Editing an antibody against an HTH cro/C1-type domain

The target is an HTH cro/C1-type domain-containing protein, named for its helix-turn-helix fold, and the binder is an antibody Fv.

Target sequence: MPIVVTLDVMMARRKMRGRDLAARVGITEANLSLLKSGKVKGVRFSTLEAICEALDCQPGDLLRWEE

Starting antibody: VH: QVQLVQSGAEVKKPGSSVKVSCKASGGSISNSLISWVRQAPGQGLEWMGWITPKFGVANYAQKFQGRVIITADESSNTAYMELNSLKSEDTAVYYCAKQPNLPNQYENGKRRYSSFIWGQGTMVTVSS VL: DIVLTQTPLSLPVSLGDQASISCRSSQSLLRASGNNRLHWYLQKPGQSPKLLIYKASNRESGVPDRFSGSGSGTDFTLKISRVEAEDLGVYFCSQDRNLPPLTFGAGTKLELK

Folding the sequences together gives this model.
């Protein structure tokens, strides 16, 4: 896939559990799981902002472009 | 403007439990974190834990793990803190505080940058 | 836990004096967003804490401009340009950088000489 989601790497660095992150972002654990796997077709900027706030990171820490 | 109103003062015996309520008006508790903080007489502030009311997910300070239960009831717009196995050193004013709205949560169609809002405090006295 | 150390713990003043209170953090409070998660509160006797300054330097609505906050990373300062009687009380710094936990400084009592 040309865009790789590295959310799980950042969660591990912050020792953030999935249920805690989902609650803080305001999404279900199922939706978080889809984000982690990269099976989503997109992500809302508001959701991305909430993830960055919760994980203390920039969007570039969560998304990489790889050919 | 959001206001937090807490239940009244309580006098308790050692070994008993107390449950303090924190009711919000002028806004919903569902879109934020609710923290509980206490202040013993003449002492500083001590964080006890928080809850995300929309999801019912609570986290506790290690000192209180196993003795404190923090809950929320969205339908009554009220958060609760229960402290068990009371000791004399638990004598303090207990505050609830609403954190700013979570980034992915909106109120009245807007993301609101609200200040930290504190309840008036609840004095809990533990004496034999 | 992030430890906040306030100095001084007691600050005697005359009305009209300039006052300065320091808060030092054991860890940087700077987030990736560029914001410092350091806040200042005033607690008057018998009252709950009232927010004065959020994110190091932003005055809360209704707070007079004689109050100012500065600093970044680990060192922060609250200044009052001309102390008035209603400014007396205990000033706390607090941090929510990693929420949880929330931690607080021990407080600085601003009192008349």
């Amino acid at each position: 896939m040309p865009i790789v989601v590295t959310l799980d790497v950042m969660m591990a660095r912050r020792k953030m559990r999935g249920r805690d992150l989902a609650a803080r972002v305001g999404i279900t654990e199922a939706n978080l799981s889809l984000l982690k796997s990269g099976k989503v077709k997109g992500v809302r900027f508001s959701t991305l902002e909430a993830i960055c706030e919760a994980l203390d990171c920039q969007p570039g820490d969560l998304l990489r472009w790889e050919e | 403007q959001v206001q937090l109103v807490q239940s009244g003062a309580e006098v308790k015996k050692p070994g008993s439990s107390v449950k303090v309520s924190c009711k919000a008006s002028g806004g919903s508790i569902s879109n934020s974190l609710i923290s509980w903080v206490r202040q013993a007489p003449g002492q500083g502030l001590e964080w006890m834990g928080w809850i995300t009311p929309k999801f019912g997910v609570a986290n506790y300070a290690q000192k209180f793990q196993g003795r404190v239960i923090i809950t929320a009831d969205e339908s009554s717009n009220t958060a609760y803190m229960e402290l068990n196995s009371l000791k004399s050193e638990d004598t303090a004013v207990y505050y609830c505080a609403k954190q700013p709205n979570l980034p992915n949560q909106y109120e009245n169609g807007k993301r609101r940058y609200s200040s930290f809002i504190w309840g008036q405090g609840t004095m809990v006295t533990v004496s034999s | 836990d992030i430890v906040l150390t306030q100095t001084p713990l007691s600050l005697p003043v005359s009305l009209g004096d300039q006052a300065s209170i320091s808060c030092r953090s054991s860890q940087s409070l700077l987030r990736a967003s560029g914001n410092n998660r350091l806040h200042w509160y005033l607690q008057k006797p018998g009252q709950s804490p009232k927010l004065l300054i959020y994110k190091a330097s932003n005055r809360e609505s209704g707070v007079p401009d004689r109050f100012s906050g500065s600093g970044s990373g680990t060192d922060f300062t609250l200044k009052i340009s001309r102390v008035e009687a209603e400014d007396l009380g205990v000033y706390f710094c607090s941090q929510d950088r990693n929420l949880p936990p929330l931690t607080f400084g021990a407080g600085t009592k601003l009192e008349l000489k």

The site spans two mostly helical stretches of the target, roughly Arg19 to Thr28 and Arg44 to Gln58, the second carrying the acidic Glu49, Glu53 and Asp56. Antibody residues are marked VH or VL, unmarked residues are the target's, and numbering is sequential along each chain. All structures and outcomes here are computed from models of the interface, not measured.

The starting antibody is our first incumbent, the best design so far. What happens with VH Arg111→Leu and VL Arg37→His, whose arginines form salt bridges with Glu49 and Glu53 respectively? Predicted affinity is far lower, and the mutant cannot be placed reliably on the target. Removing positive charge beside an acidic helix is a plausible cause, though neither edit is tested alone.

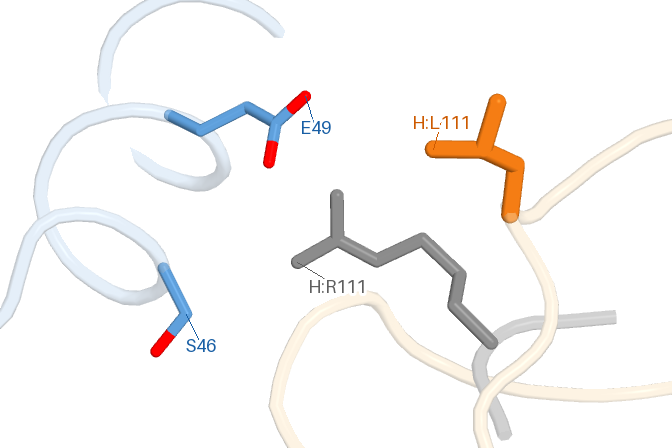
VH Arg111→Leu beside Ser46 and Glu49, with the old side chain gray, the new one orange and target residues blue. The close-ups each come from a single predicted structure, whose polar contacts are dashed; the description keeps to bonds found in a majority of the models.

How about VH Arg112→Gly, VL Ser33→Asn and VL Leu99→Thr? The arginine has no lasting contact, the serine grazes Gln58, and the leucine's backbone hydrogen-bonds to Arg24. Predicted affinity is about unchanged, so the incumbent stays. The threonine keeps that bond, the asparagine grazes Glu53 and Gln58, and the glycine stays clear, suggesting that little of importance has shifted.

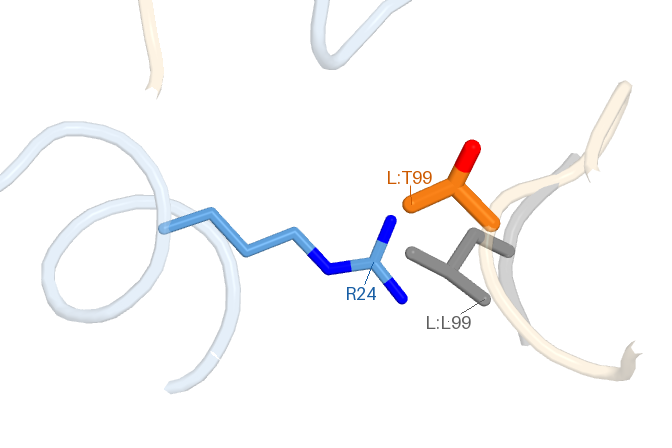
VL Leu99→Thr beside Arg24.

What do you expect from VH Pro103→Leu, VH Phe116→Leu and VL Ala32→Val? The proline rests on Ala50 and Glu53, and the phenylalanine has no steady contact. The alanine lies against Asp56 and Cys57, its backbone hydrogen-bonded to Asp56 and Gln58.

This mutant is predicted to bind better and becomes the incumbent, carrying all three edits forward. VH Leu103 meets Val25 and Ser46, and backbone-to-backbone hydrogen bonds now join it to Val25 and VH Leu102 to Arg24, while VH Asn104 gives up its bond to Val25. Contacts at the other edited positions are unchanged. Proline lacks a backbone NH, so replacing it may let the loop pair with the target's backbone, although that edit is not isolated.

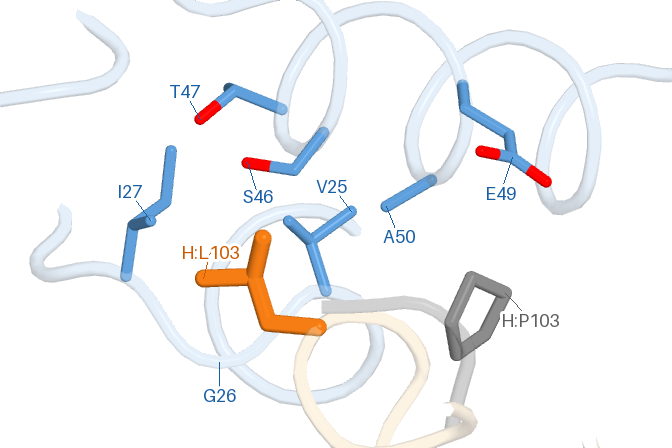
VH Pro103→Leu among Val25, Gly26, Ile27, Ser46, Thr47, Glu49 and Ala50.

VH Leu102 now sits among Arg24, Val25, Ala50, Glu53 and Ala54, while VH Leu33 brushes Arg24. What follows from VH Leu33→Pro with VH Leu102→Trp? The predicted effect is strongly negative, and no dependable binding arrangement emerges. Tryptophan may be too bulky for that hollow, and proline may distort its own loop.

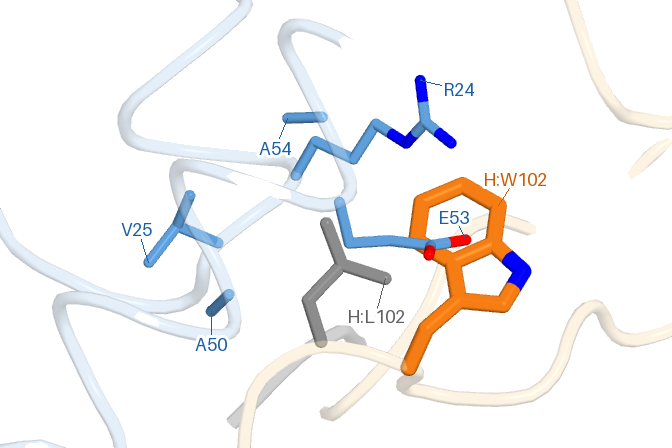
VH Leu102→Trp laid onto the incumbent's pose, with Arg24, Val25, Ala50, Glu53 and Ala54.

Where do VH Phe55→Thr, VL Arg31→Lys and VL Val32→Tyr take us? The phenylalanine covers Ala23, Gly26 and Ile27. The arginine forms salt bridges with Glu53 and Asp56 and bonds to Glu53's backbone, and the valine holds the former alanine's contacts.

The mutant is a far poorer predicted binder. Threonine only grazes Thr28, lysine keeps the backbone bond without the salt bridges, and tyrosine loses the bond to Gln58. Each loss may contribute, and keeping a positive charge evidently does not guarantee arginine's contacts.

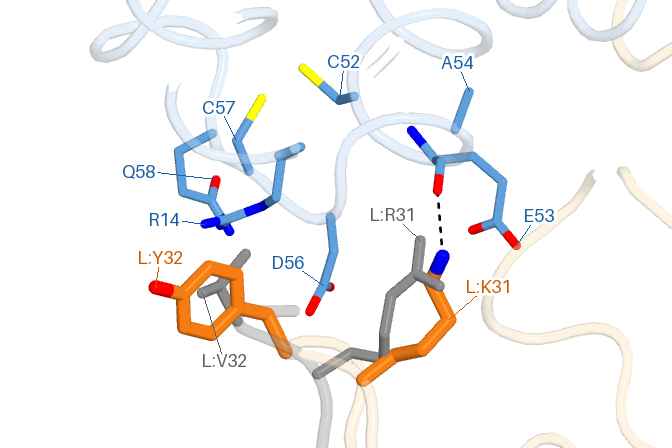
VL Arg31→Lys and VL Val32→Tyr near Glu53, Asp56, Cys57 and Gln58.

What if VL Arg31→Trp comes with VH Asn59→Ile and VH Arg111→His? The asparagine skims Arg17 and Asp20, and both arginines pair with the acidic stretch. Predicted affinity is much lower. Isoleucine rests on Asp20, histidine hydrogen-bonds to Glu53, and tryptophan lies against Glu53 and Asp56 without polar bonds. These contacts probably cannot replace what the arginines supplied.

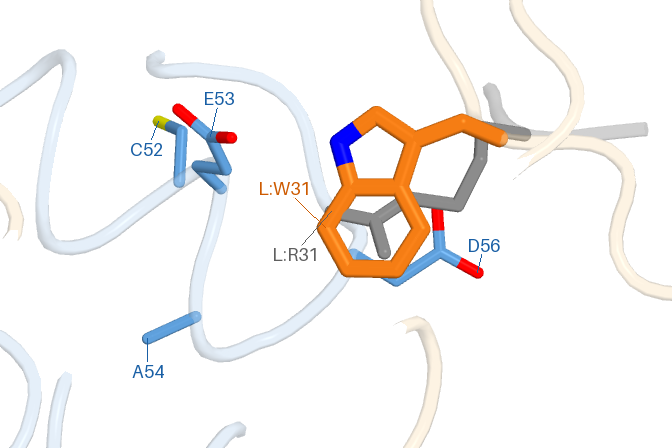
VL Arg31→Trp beside Cys52, Glu53, Ala54 and Asp56.

And VL Arg31→Met, at that same acidic spot, with VH Asn101→Val, whose asparagine touches Val25 and Gly26? The pair is computed to be unfavorable. Methionine reaches Glu53 and Asp56 but makes no salt bridge or hydrogen bond, and valine keeps only Gly26. A long side chain without arginine's polar tip seems insufficient, though the valine may share the blame.

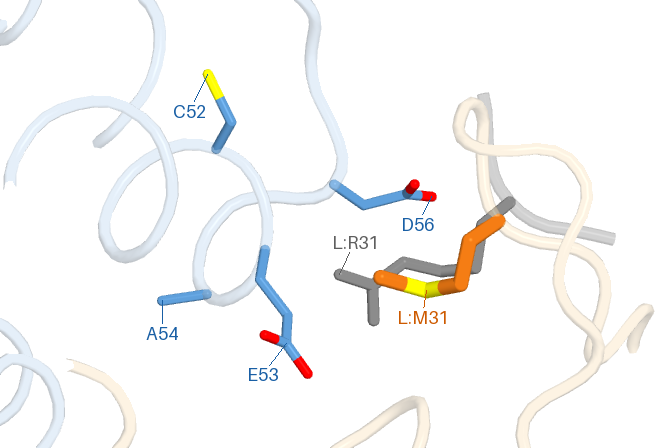
VL Arg31→Met beside Cys52, Glu53, Ala54 and Asp56.

How do VH Phe55→Leu, VL Arg31→Trp and VL Arg97→Gly fare? The phenylalanine covers the patch around Gly26, VL Arg31 pairs with Glu53 and Asp56, and VL Arg97 also pairs with Asp56. The mutant is predicted to bind worse. Leucine shifts to Thr28, tryptophan this time bonds to Glu53's backbone, and glycine's backbone bonds to Arg24. The lost salt bridges and aromatic cover likely outweigh these contacts.

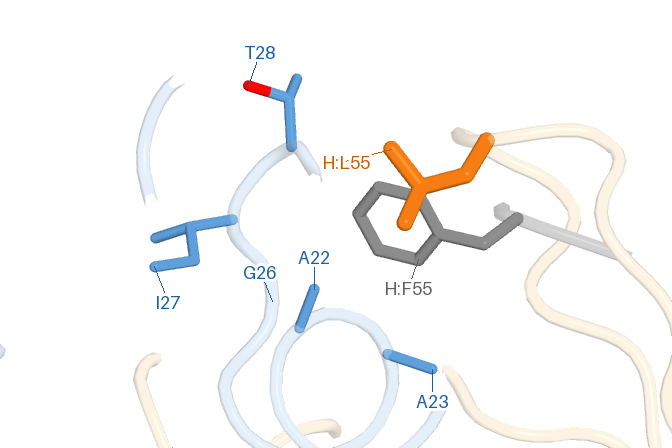
VH Phe55→Leu near Ala22, Ala23, Gly26, Ile27 and Thr28.

What about VH Leu33→Asp, VH Leu102→Val and VH Arg111→Lys? The old residues respectively brush Arg24, fill the hollow and pair with Glu49. The predicted effect is strongly negative. Aspartate only brushes Arg24 and lysine keeps the salt bridge. Valine retains the backbone bond but no longer reaches Val25 or Ala54, and VH Asn101 loses its contacts with Val25 and Gly26. An underfilled hollow is one likely cost, and the aspartate's charge may be another.

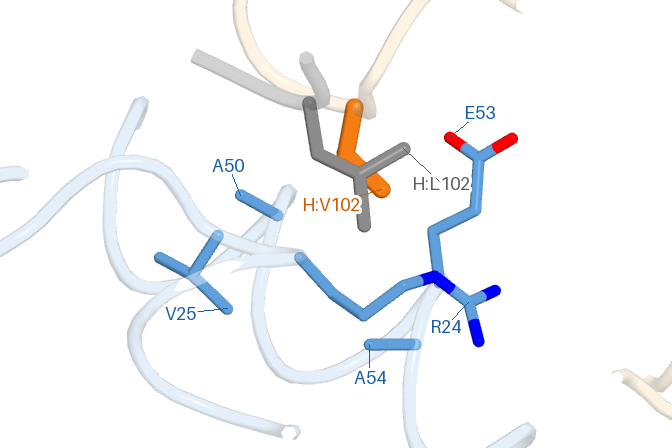
VH Leu102→Val among Arg24, Val25, Ala50, Glu53 and Ala54.

VH Asn59 skims Arg17 and Asp20, and VH Arg112 has no lasting contact, so what do VH Asn59→Lys and VH Arg112→Gly do? Predicted affinity is higher, and both edits pass into the new incumbent. Lysine lies against Asp20 and forms a salt bridge with it, while glycine stays off the target. The new charge pair is the likeliest explanation, but glycine could also alter its loop. Notice that VH Arg111 and VH Tyr106 lose their polar bonds to Glu49, which therefore appear dispensable here.

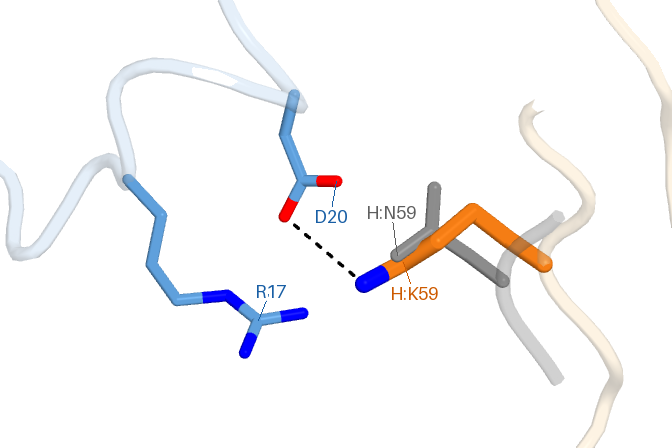
VH Asn59→Lys beside Arg17 and Asp20.

What comes of VH Leu33→His and VH Ser115→Lys, when neither old residue steadily touches the target in this incumbent? The mutant is predicted to bind far worse. Histidine meets Arg24 and the new lysine stays clear, while VH Phe55 slips off Thr28 and VH Lys59 sits less snugly on Asp20. These small shifts do not readily explain so large a drop.

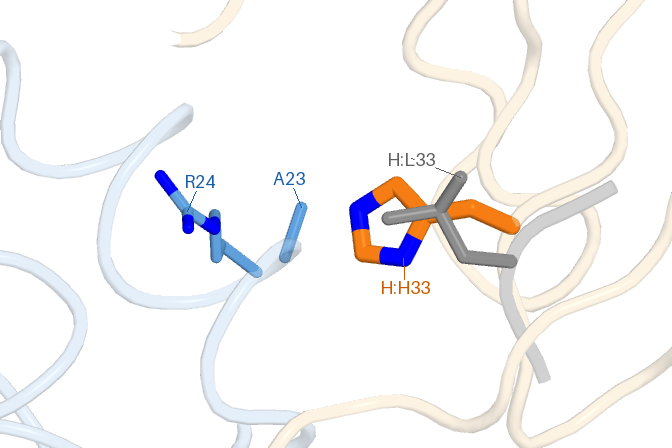
VH Leu33→His beside Ala23 and Arg24.

How do VL Ser33→Asn and VL Leu99→Thr behave in this background, where the serine grazes Gln58 and the leucine leans on Arg24? Now they are computed to be unfavorable. Asparagine grazes Glu53 and Gln58, and threonine hardly reaches Arg24. Leucine's side chain may matter more now than when its contact ran through the backbone.

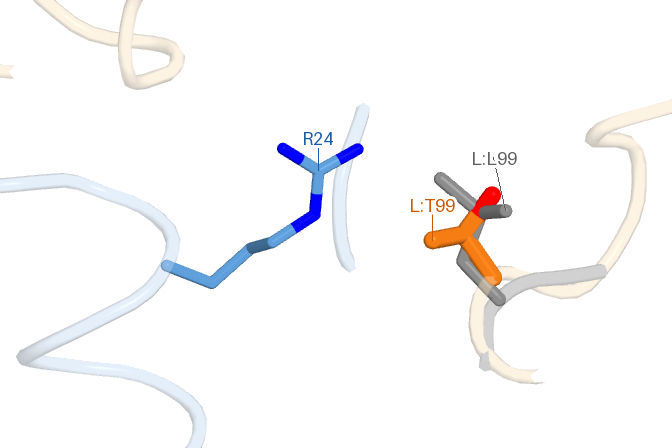
VL Leu99→Thr next to Arg24.

What would you guess for VH Thr52→Asp and VH Leu102→Phe? The threonine rests on Ala23, and the leucine nestles against Arg24, Ala50, Glu53 and Ala54. Predicted affinity is far lower, with no trustworthy model of the complex. Plausibly a charge suits alanine's methyl group poorly, or the rigid ring crowds the hollow.

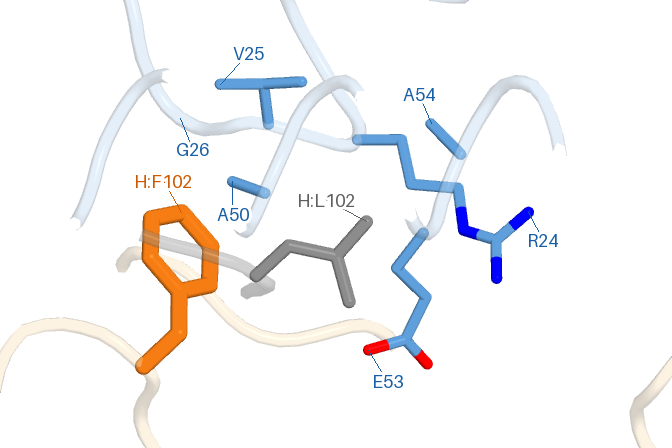
VH Leu102→Phe laid onto the incumbent's pose, with Arg24, Val25, Gly26, Ala50, Glu53 and Ala54.

Suppose those positions take VH Thr52→Leu and VH Leu102→Ile, along with VH Tyr106→Arg. The tyrosine lies across Ser46, Glu49, Ala50 and Glu53, hydrogen-bonding to Glu53. Which way does this go? It is a much poorer predicted binder. The new leucine still meets Ala23, but isoleucine keeps only Ala50, arginine finds no steady partner, and the loop's backbone bonds to Arg24 and Val25 vanish. Branching near the backbone may unseat the loop, as may losing the tyrosine ring.

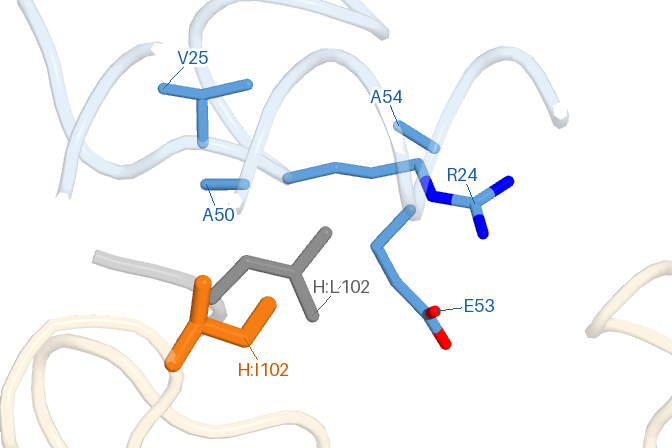
VH Leu102→Ile among Arg24, Val25, Ala50, Glu53 and Ala54.

What if VL Pro101→Asp joins VL Ser33→Asn and VL Leu99→Thr? The proline has no steady contact, while the serine and leucine adjoin Gln58 and Arg24. The predicted effect is negative. Aspartate forms a salt bridge with Arg24, threonine touches Glu53 and bonds through its backbone to Arg24, and asparagine grazes Gln58. However, VH Leu102 loses its backbone bond to Arg24, so the new contacts may displace a more valuable one.

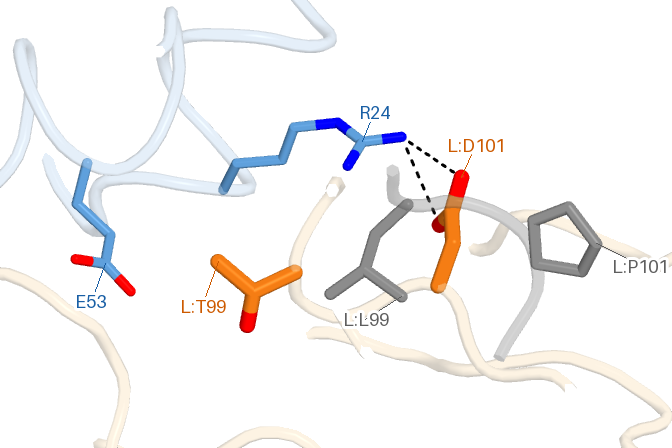
VL Leu99→Thr and VL Pro101→Asp near Arg24 and Glu53, with the incumbent laid onto the new pose.

The best design overall carries VH Asn59→Lys, VH Pro103→Leu, VH Arg112→Gly, VH Phe116→Leu and VL Ala32→Val. It is predicted to bind far better than the start, and its interface is modelled with confidence.

Its sequence: VH: QVQLVQSGAEVKKPGSSVKVSCKASGGSISNSLISWVRQAPGQGLEWMGWITPKFGVAKYAQKFQGRVIITADESSNTAYMELNSLKSEDTAVYYCAKQPNLLNQYENGKRGYSSLIWGQGTMVTVSS VL: DIVLTQTPLSLPVSLGDQASISCRSSQSLLRVSGNNRLHWYLQKPGQSPKLLIYKASNRESGVPDRFSGSGSGTDFTLKISRVEAEDLGVYFCSQDRNLPPLTFGAGTKLELK

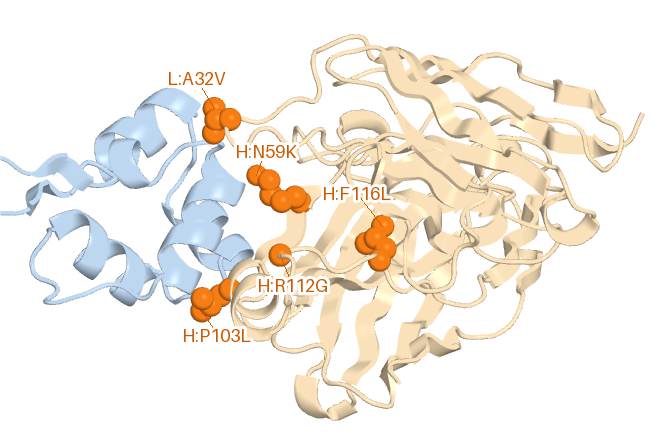
The final complex, with the target pale blue, the antibody pale orange and side chains that differ from the start as orange spheres.

So what does this target want? The predictions favor leucines at VH 102 and VH 103, with their backbones paired to Arg24 and Val25. Around them they favor aromatic cover from VH Phe55 and VH Tyr106, a small neutral VH Thr52 against Ala23, and VL Leu99 against Arg24. They also favor positive residues facing the acids, with lysine at VH 59 for Asp20 and arginines at VL 31, VL 37 and VL 97 for Glu53 and Asp56, while the backbone of VL Val32 holds Asp56 and Gln58.

Because the edits come in groups, each single-position lesson is an inference. Still, the predictions argue against resizing or reshaping VH Leu102, replacing VL Arg31, treating VH Leu33 as free because it touches little, and gaining a salt bridge at the expense of the central backbone pairing.